# Nanobody design against a C-terminal sorting domain protein

The target was a secretion system C-terminal sorting domain-containing protein from the Bacteroidota/Chlorobiota group, and the binder was a 126-residue nanobody.

Target sequence: MISSKHRNNQPEIPEKFSLKQNYPNPFNPITLIQFDIPKSGMVKLYIFDVTGRMIDVLVNEELSVGTYEYSFNAGELPSGVYFYKLESDGQKITKKMVLNK

Starting nanobody: QVQLQESGGGLVQAGGSLRLSCAASGGTSSIIVMAWFRQAPGKAREFAAGIDWRNGSPDYEDSVKGRFTISRDNAKNTMYLQMNSLKPEDTAVYYCAAAIFLNYYDRYDEDQYQYWGKGTQVTVSS

The target's site centred on the strand running from Gly66 to Ser71. Nearby strands supplied Ile30, Leu32, Phe35, Val59 and Leu63, and loops around Ile13, Asn28 and Val65 formed the rim. Numbering is sequential along each chain, without an antibody scheme.

All structures and binding outcomes here were computed, and none was measured. Each trial made replacements in the nanobody and was compared with the working design, the best up to that point.

## The strand pairing and its flanks

The first trial combined Leu102→Phe and Tyr104→Arg in CDR3, where the old residues made backbone hydrogen bonds with the target's Glu69 and Thr67, respectively. The takeaway was that predicted binding improved, and both were kept. The backbone bonds survived, and Arg104 added a salt bridge to Glu69. That charge pairing was a plausible source of the gain, although Phe102 may have contributed.

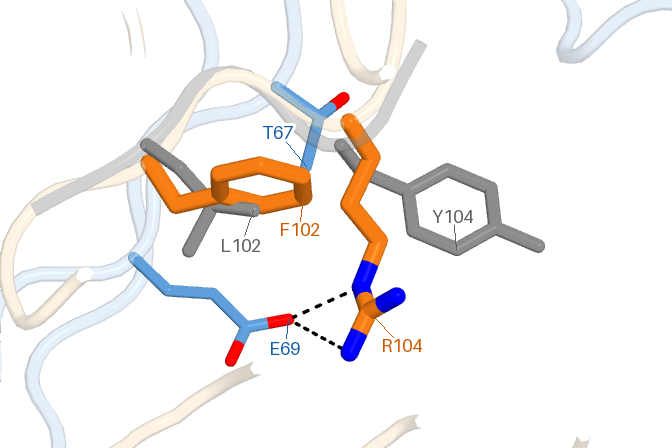
Tyr104→Arg and Leu102→Phe beside target Thr67 and Glu69, with old side chains gray, new ones orange and target residues blue. The close-ups each come from a single predicted structure, whose polar contacts are dashed; only those that persist from model to model count as bonds in the text.

Next came Ser29→Arg in CDR1 and Tyr108→Leu in CDR3. The old residues only grazed the target's Ile30 and Lys5, respectively. With this pair, the binder was predicted to hold the target more firmly, and both entered the working design. Arg29 lay against Ile30 and hydrogen-bonded to the backbone of target Asn28, while Leu108 made no lasting contact. Arginine's longer reach probably helped, though it was not tested alone.

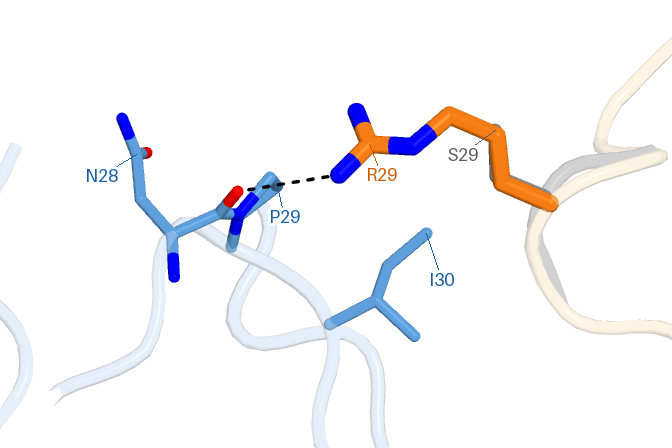
Ser29→Arg with target Asn28, Pro29 and Ile30.

Arg54→Leu in CDR2 was paired with Asn103→Val in CDR3. Arg54 formed a salt bridge with target Glu69. Asn103 hydrogen-bonded to target Tyr68 and the backbone of Val65 and Thr67, and rested against Gly66. Relative to the working design, the pair greatly weakened the predicted association. No reliable pose emerged. Neither hydrocarbon side chain could supply the old polar bonds, so either might have been responsible.

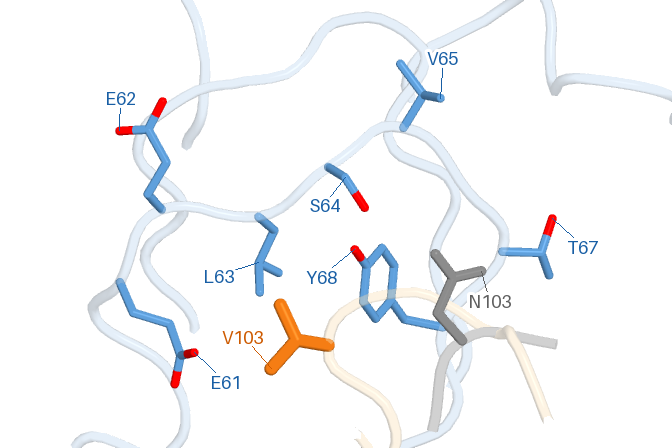
Asn103→Val laid onto the earlier pose, near target Val65, Thr67 and Tyr68.

Arg104→Tyr alone reverted the residue that paired with target Thr67 and formed a salt bridge with Glu69. Predicted binding deteriorated. Tyrosine kept the backbone bond, touched both residues and hydrogen-bonded to Glu69, while binder Arg54 gained contact with target Leu32. A neutral hydrogen bond apparently could not substitute for the charge pair.

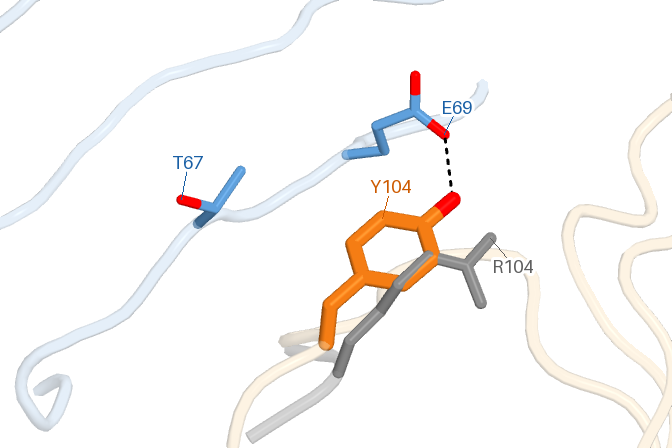
Arg104→Tyr with target Thr67 and Glu69.

The following trial combined Ile32→Val and Phe102→Trp. Ile32, in CDR1, nestled against target Leu32, Glu69, Tyr70 and Ser71, and Phe102 paired with the Glu69 backbone. With these, the modelled binder held the target less firmly. The shorter valine only brushed its neighbours and lost Tyr70. Tryptophan added a hydrogen bond and contact with Glu69, but binder Tyr105 lost target Ile13 while gaining Thr67. Looser packing at position 32 may have outweighed the gains.

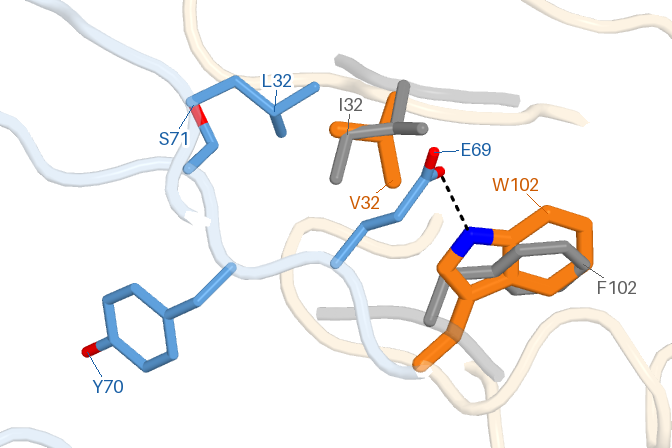
Ile32→Val and Phe102→Trp with target Leu32, Glu69, Tyr70 and Ser71.

Ser30→Tyr and Phe102→Leu changed residues whose backbones bonded to target Ser71 and Glu69, respectively. The predicted association was much weaker than the working design's. Both bonds persisted and Tyr30 reached target Ile30 and Asn73, but the pose shifted. Binder Ile32 lost target Tyr70, Asn103 lost its hydrogen bond to Tyr68, and Tyr105 lost Ile13. The bulky ring may have displaced the binder, though Leu102 could have shared the blame.

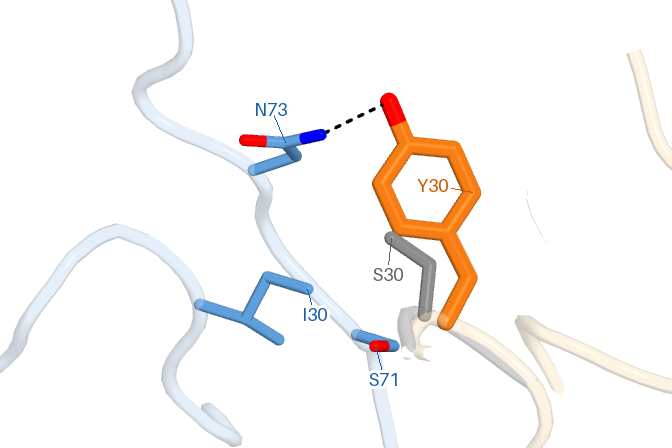
Ser30→Tyr with target Ile30, Ser71 and Asn73.

## The centre of the interface

Ser30→Arg and Ile100→Thr altered CDR1 and CDR3 residues that both hydrogen-bonded through their backbones to target Ser71. Here, predicted binding deteriorated sharply. The binder could not be placed with confidence. Backbone bonds did not explain this directly, but arginine may have crowded the site, or threonine may have supported the loop less well.

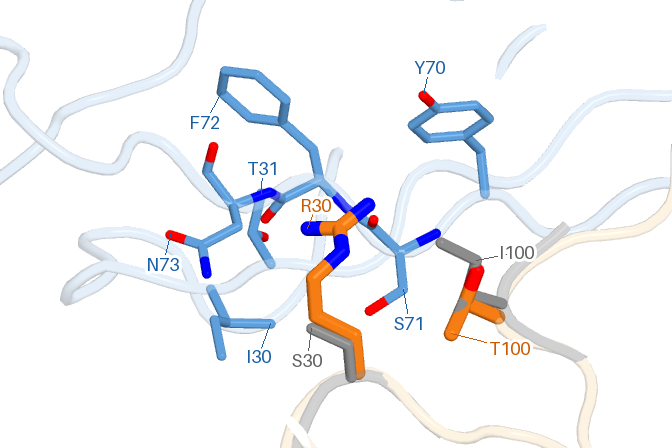
Ser30→Arg and Ile100→Thr laid onto the earlier pose, near target Ile30, Tyr70, Ser71 and Asn73.

Ile32→Tyr came with Phe101→Met. Ile32 sat between target Leu32 and the central strand, while Phe101 filled a hydrophobic patch of target Phe35, Val59, Leu63, Tyr68 and Tyr70. With both replacements, the binder was expected to hold the target far less firmly. Its position became uncertain. Tyrosine may have been too large for its space, and flexible methionine a poor substitute for a flat ring.

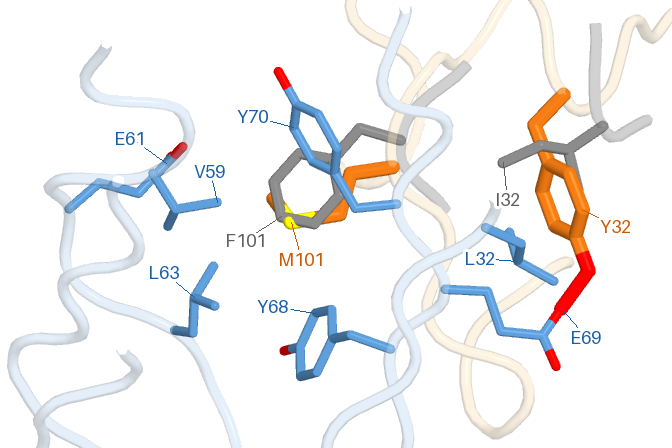
Phe101→Met and Ile32→Tyr with target Leu32, Val59, Leu63, Tyr68 and Tyr70.

Phe101→Asn and Arg104→Phe replaced the ring in that patch and the salt-bridge partner of target Glu69. Relative to the working design, they greatly weakened the computed association. Asn101 touched only Tyr70, and Phe104 lay against Thr67 and Glu69 without a charge. CDR1 also lost contacts with target Ile30, Leu32 and Ser71, despite small gains elsewhere. Losing hydrophobic burial and charge pairing together probably explained the drop.

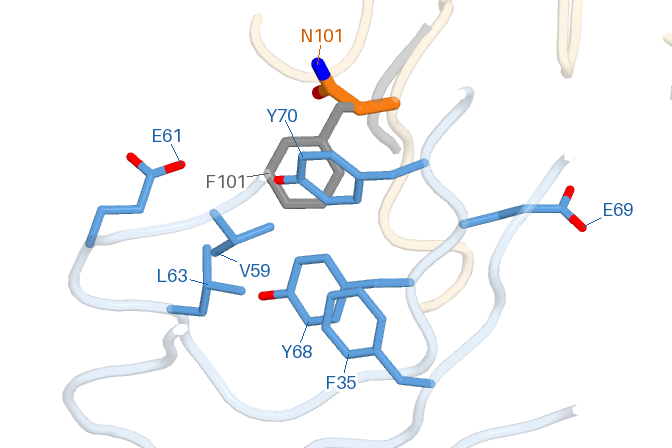
Phe101→Asn with target Phe35, Val59, Leu63, Tyr68 and Tyr70.

Ile100→Gln and Asn103→Ile changed the backbone partner of target Ser71 and the amide that bonded to Val65, Thr67 and Tyr68. The takeaway was a steep fall in predicted binding. Modelling gave no dependable complex. Isoleucine could not reproduce the amide's hydrogen bonds, although glutamine's part remained unresolved.

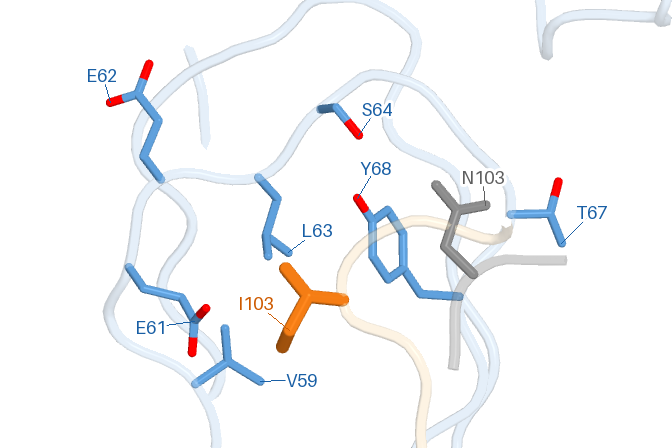
Asn103→Ile laid onto the earlier pose, near target Leu63, Ser64, Thr67 and Tyr68.

Ile32→Met and Asn103→Leu changed the side chain beside target Leu32 and, again, that amide. With them, the binder's predicted hold was far looser. No trustworthy arrangement was found. Leucine resembles asparagine in shape, which hinted that polarity mattered at position 103, but methionine could also have disturbed the fit.

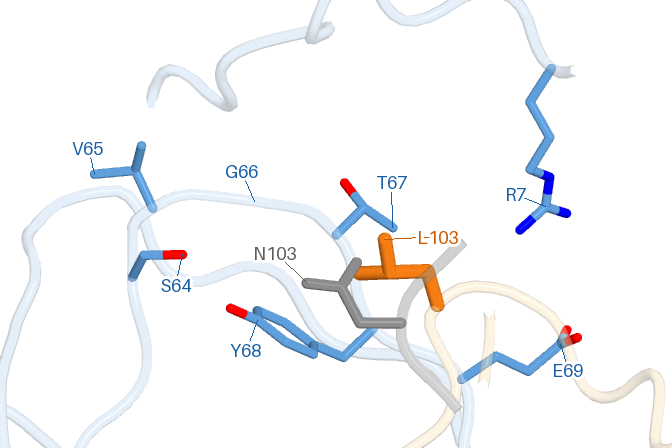
Asn103→Leu with target Val65, Gly66, Thr67 and Tyr68.

## The rim loops and the central strand

Arg104→Tyr was combined with Tyr105→Arg. Arg104 formed the salt bridge with target Glu69. Tyr105 hydrogen-bonded to the backbone of target Glu12 and lay against Glu12, Ile13, Pro14 and Gly66. The pair left the predicted association much weaker than the working design's. The pose was unresolved. Moving the charge one position along probably sacrificed the salt bridge while placing arginine on a largely nonpolar surface.

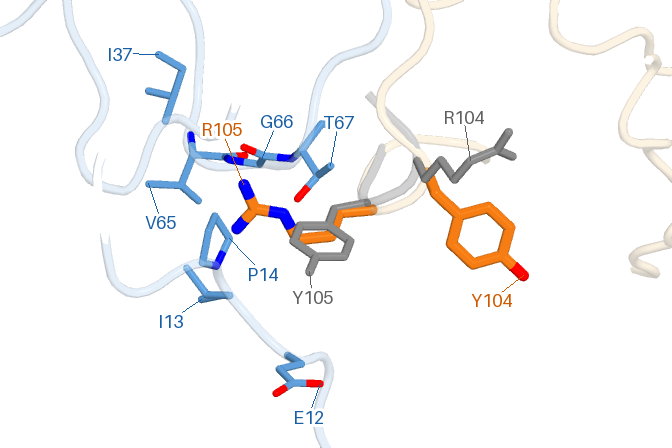
Tyr105→Arg and Arg104→Tyr laid onto the earlier pose, near target Glu12, Ile13, Pro14 and Thr67.

Tyr105→Leu alone replaced the same ring against the target's Glu12–Pro14 loop. Predicted binding improved, and leucine joined the working design. It gave up the hydrogen bond and settled against target Pro11, Ile13, Val65 and Gly66. A compact aliphatic side chain seemed to fit better between these loops.

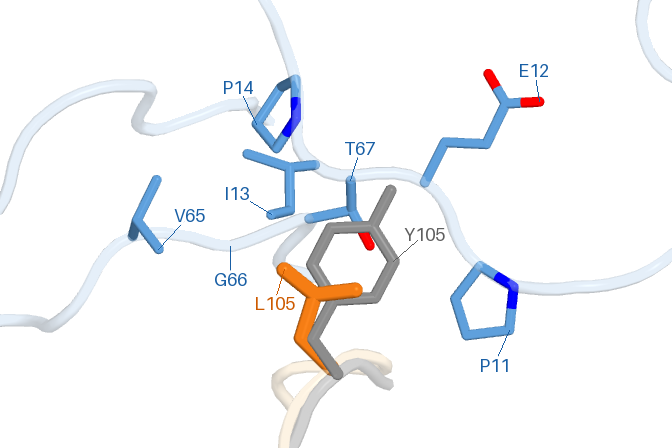
Tyr105→Leu with target Pro11, Ile13, Val65 and Gly66.

Phe101→Tyr and Leu108→Ser changed the ring in the hydrophobic patch and a residue with no stable target contact. With these, the modelled binder held the target less firmly. Tyr101 retained only target Tyr70, and Ser108 stayed out of contact. Binder Asp106 lost its hydrogen bond to target Ser64, although Arg104 gained packing against Glu69. The added hydroxyl probably suited the patch poorly, but it was not tested separately.

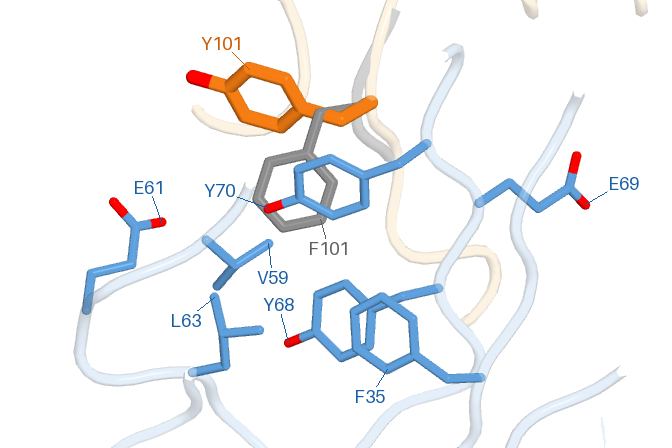
Phe101→Tyr with target Phe35, Val59, Leu63, Tyr68 and Tyr70.

Asp106→Asn changed the CDR3 residue that hydrogen-bonded to target Ser64. Relative to the working design, it left the predicted association about the same, and aspartate stayed. Asparagine kept the bond, suggesting that this contact needed no charge.

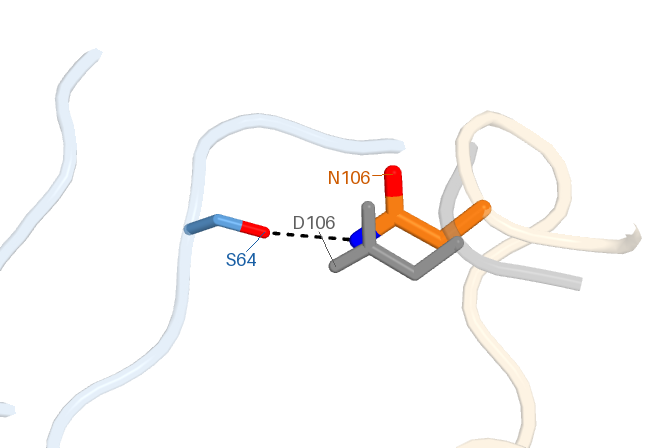
Asp106→Asn with target Ser64.

Ser29 and Tyr104 were restored through Arg29→Ser and Arg104→Tyr. The arginines had engaged target Asn28 and Ile30, and Thr67 and Glu69, respectively. Predicted binding deteriorated severely. No convincing pose remained. The loss exceeded that from Arg104→Tyr alone, suggesting a role for Arg29, although the working design had since changed.

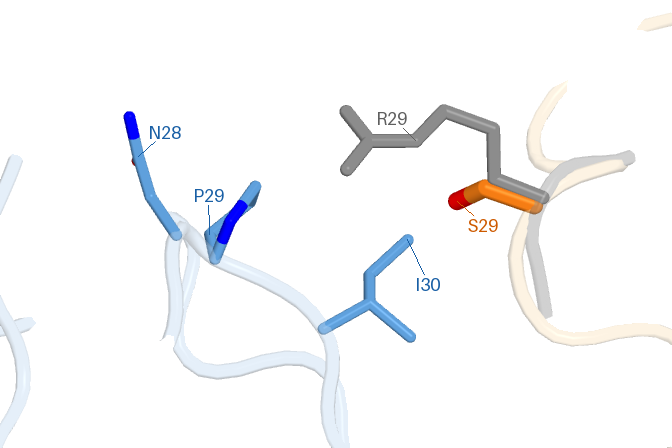
Arg29→Ser laid onto the earlier pose, near target Asn28, Pro29 and Ile30.

Phe102→Leu and Arg104→Asp altered the backbone partners of target Glu69 and Thr67, including the salt bridge to Glu69. With this pair, the binder was predicted to hold the target far less firmly. Its placement was unreliable. Aspartate would probably repel Glu69, though leucine's share could not be separated.

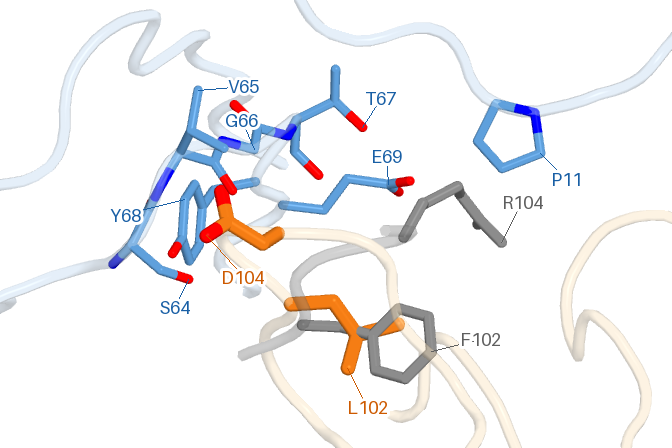
Arg104→Asp and Phe102→Leu with the variant laid onto the earlier pose, near target Thr67, Tyr68 and Glu69.

## The whole interface

The best design carried Ser29→Arg, Leu102→Phe, Tyr104→Arg, Tyr105→Leu and Tyr108→Leu. Its interface was modelled with confidence, and its predicted binding was far better than the starting nanobody's.

Final sequence: QVQLQESGGGLVQAGGSLRLSCAASGGTRSIIVMAWFRQAPGKAREFAAGIDWRNGSPDYEDSVKGRFTISRDNAKNTMYLQMNSLKPEDTAVYYCAAAIFFNRLDRLDEDQYQYWGKGTQVTVSS

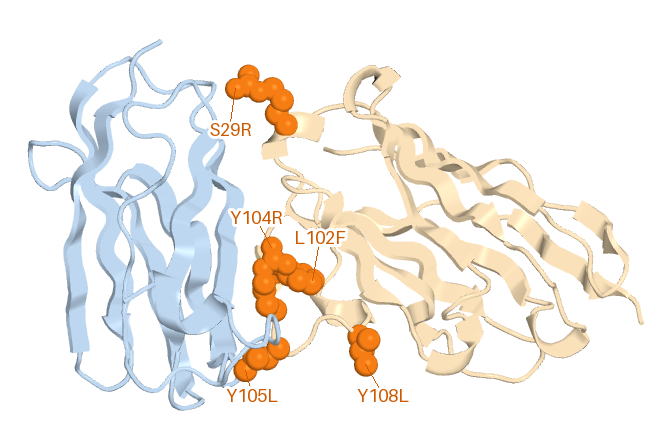
The final complex, with the target pale blue, the binder pale orange and side chains that differ from the start as orange spheres.

The predictions favored a CDR3 whose backbone at positions 100, 102 and 104 paired with target Ser71, Glu69 and Thr67. The clearest side-chain preferences, each tested alone, were arginine over tyrosine at 104, opposite Glu69, and leucine over tyrosine at 105, between the rim loops. Position 106 accepted aspartate or asparagine beside target Ser64.

Paired replacements gave less certain support to Phe101 in the hydrophobic patch, Asn103 bonding to the target backbone, and Ile100 and Phe102 along the strand. In CDR1, they favored Arg29 reaching target Asn28, a small Ser30 and a snug Ile32. The predictions argued against bulk at 30, reshaping 32, polar groups or a lost ring at 101, hydrocarbon side chains at 103, and removing or reversing the positive charge at 104.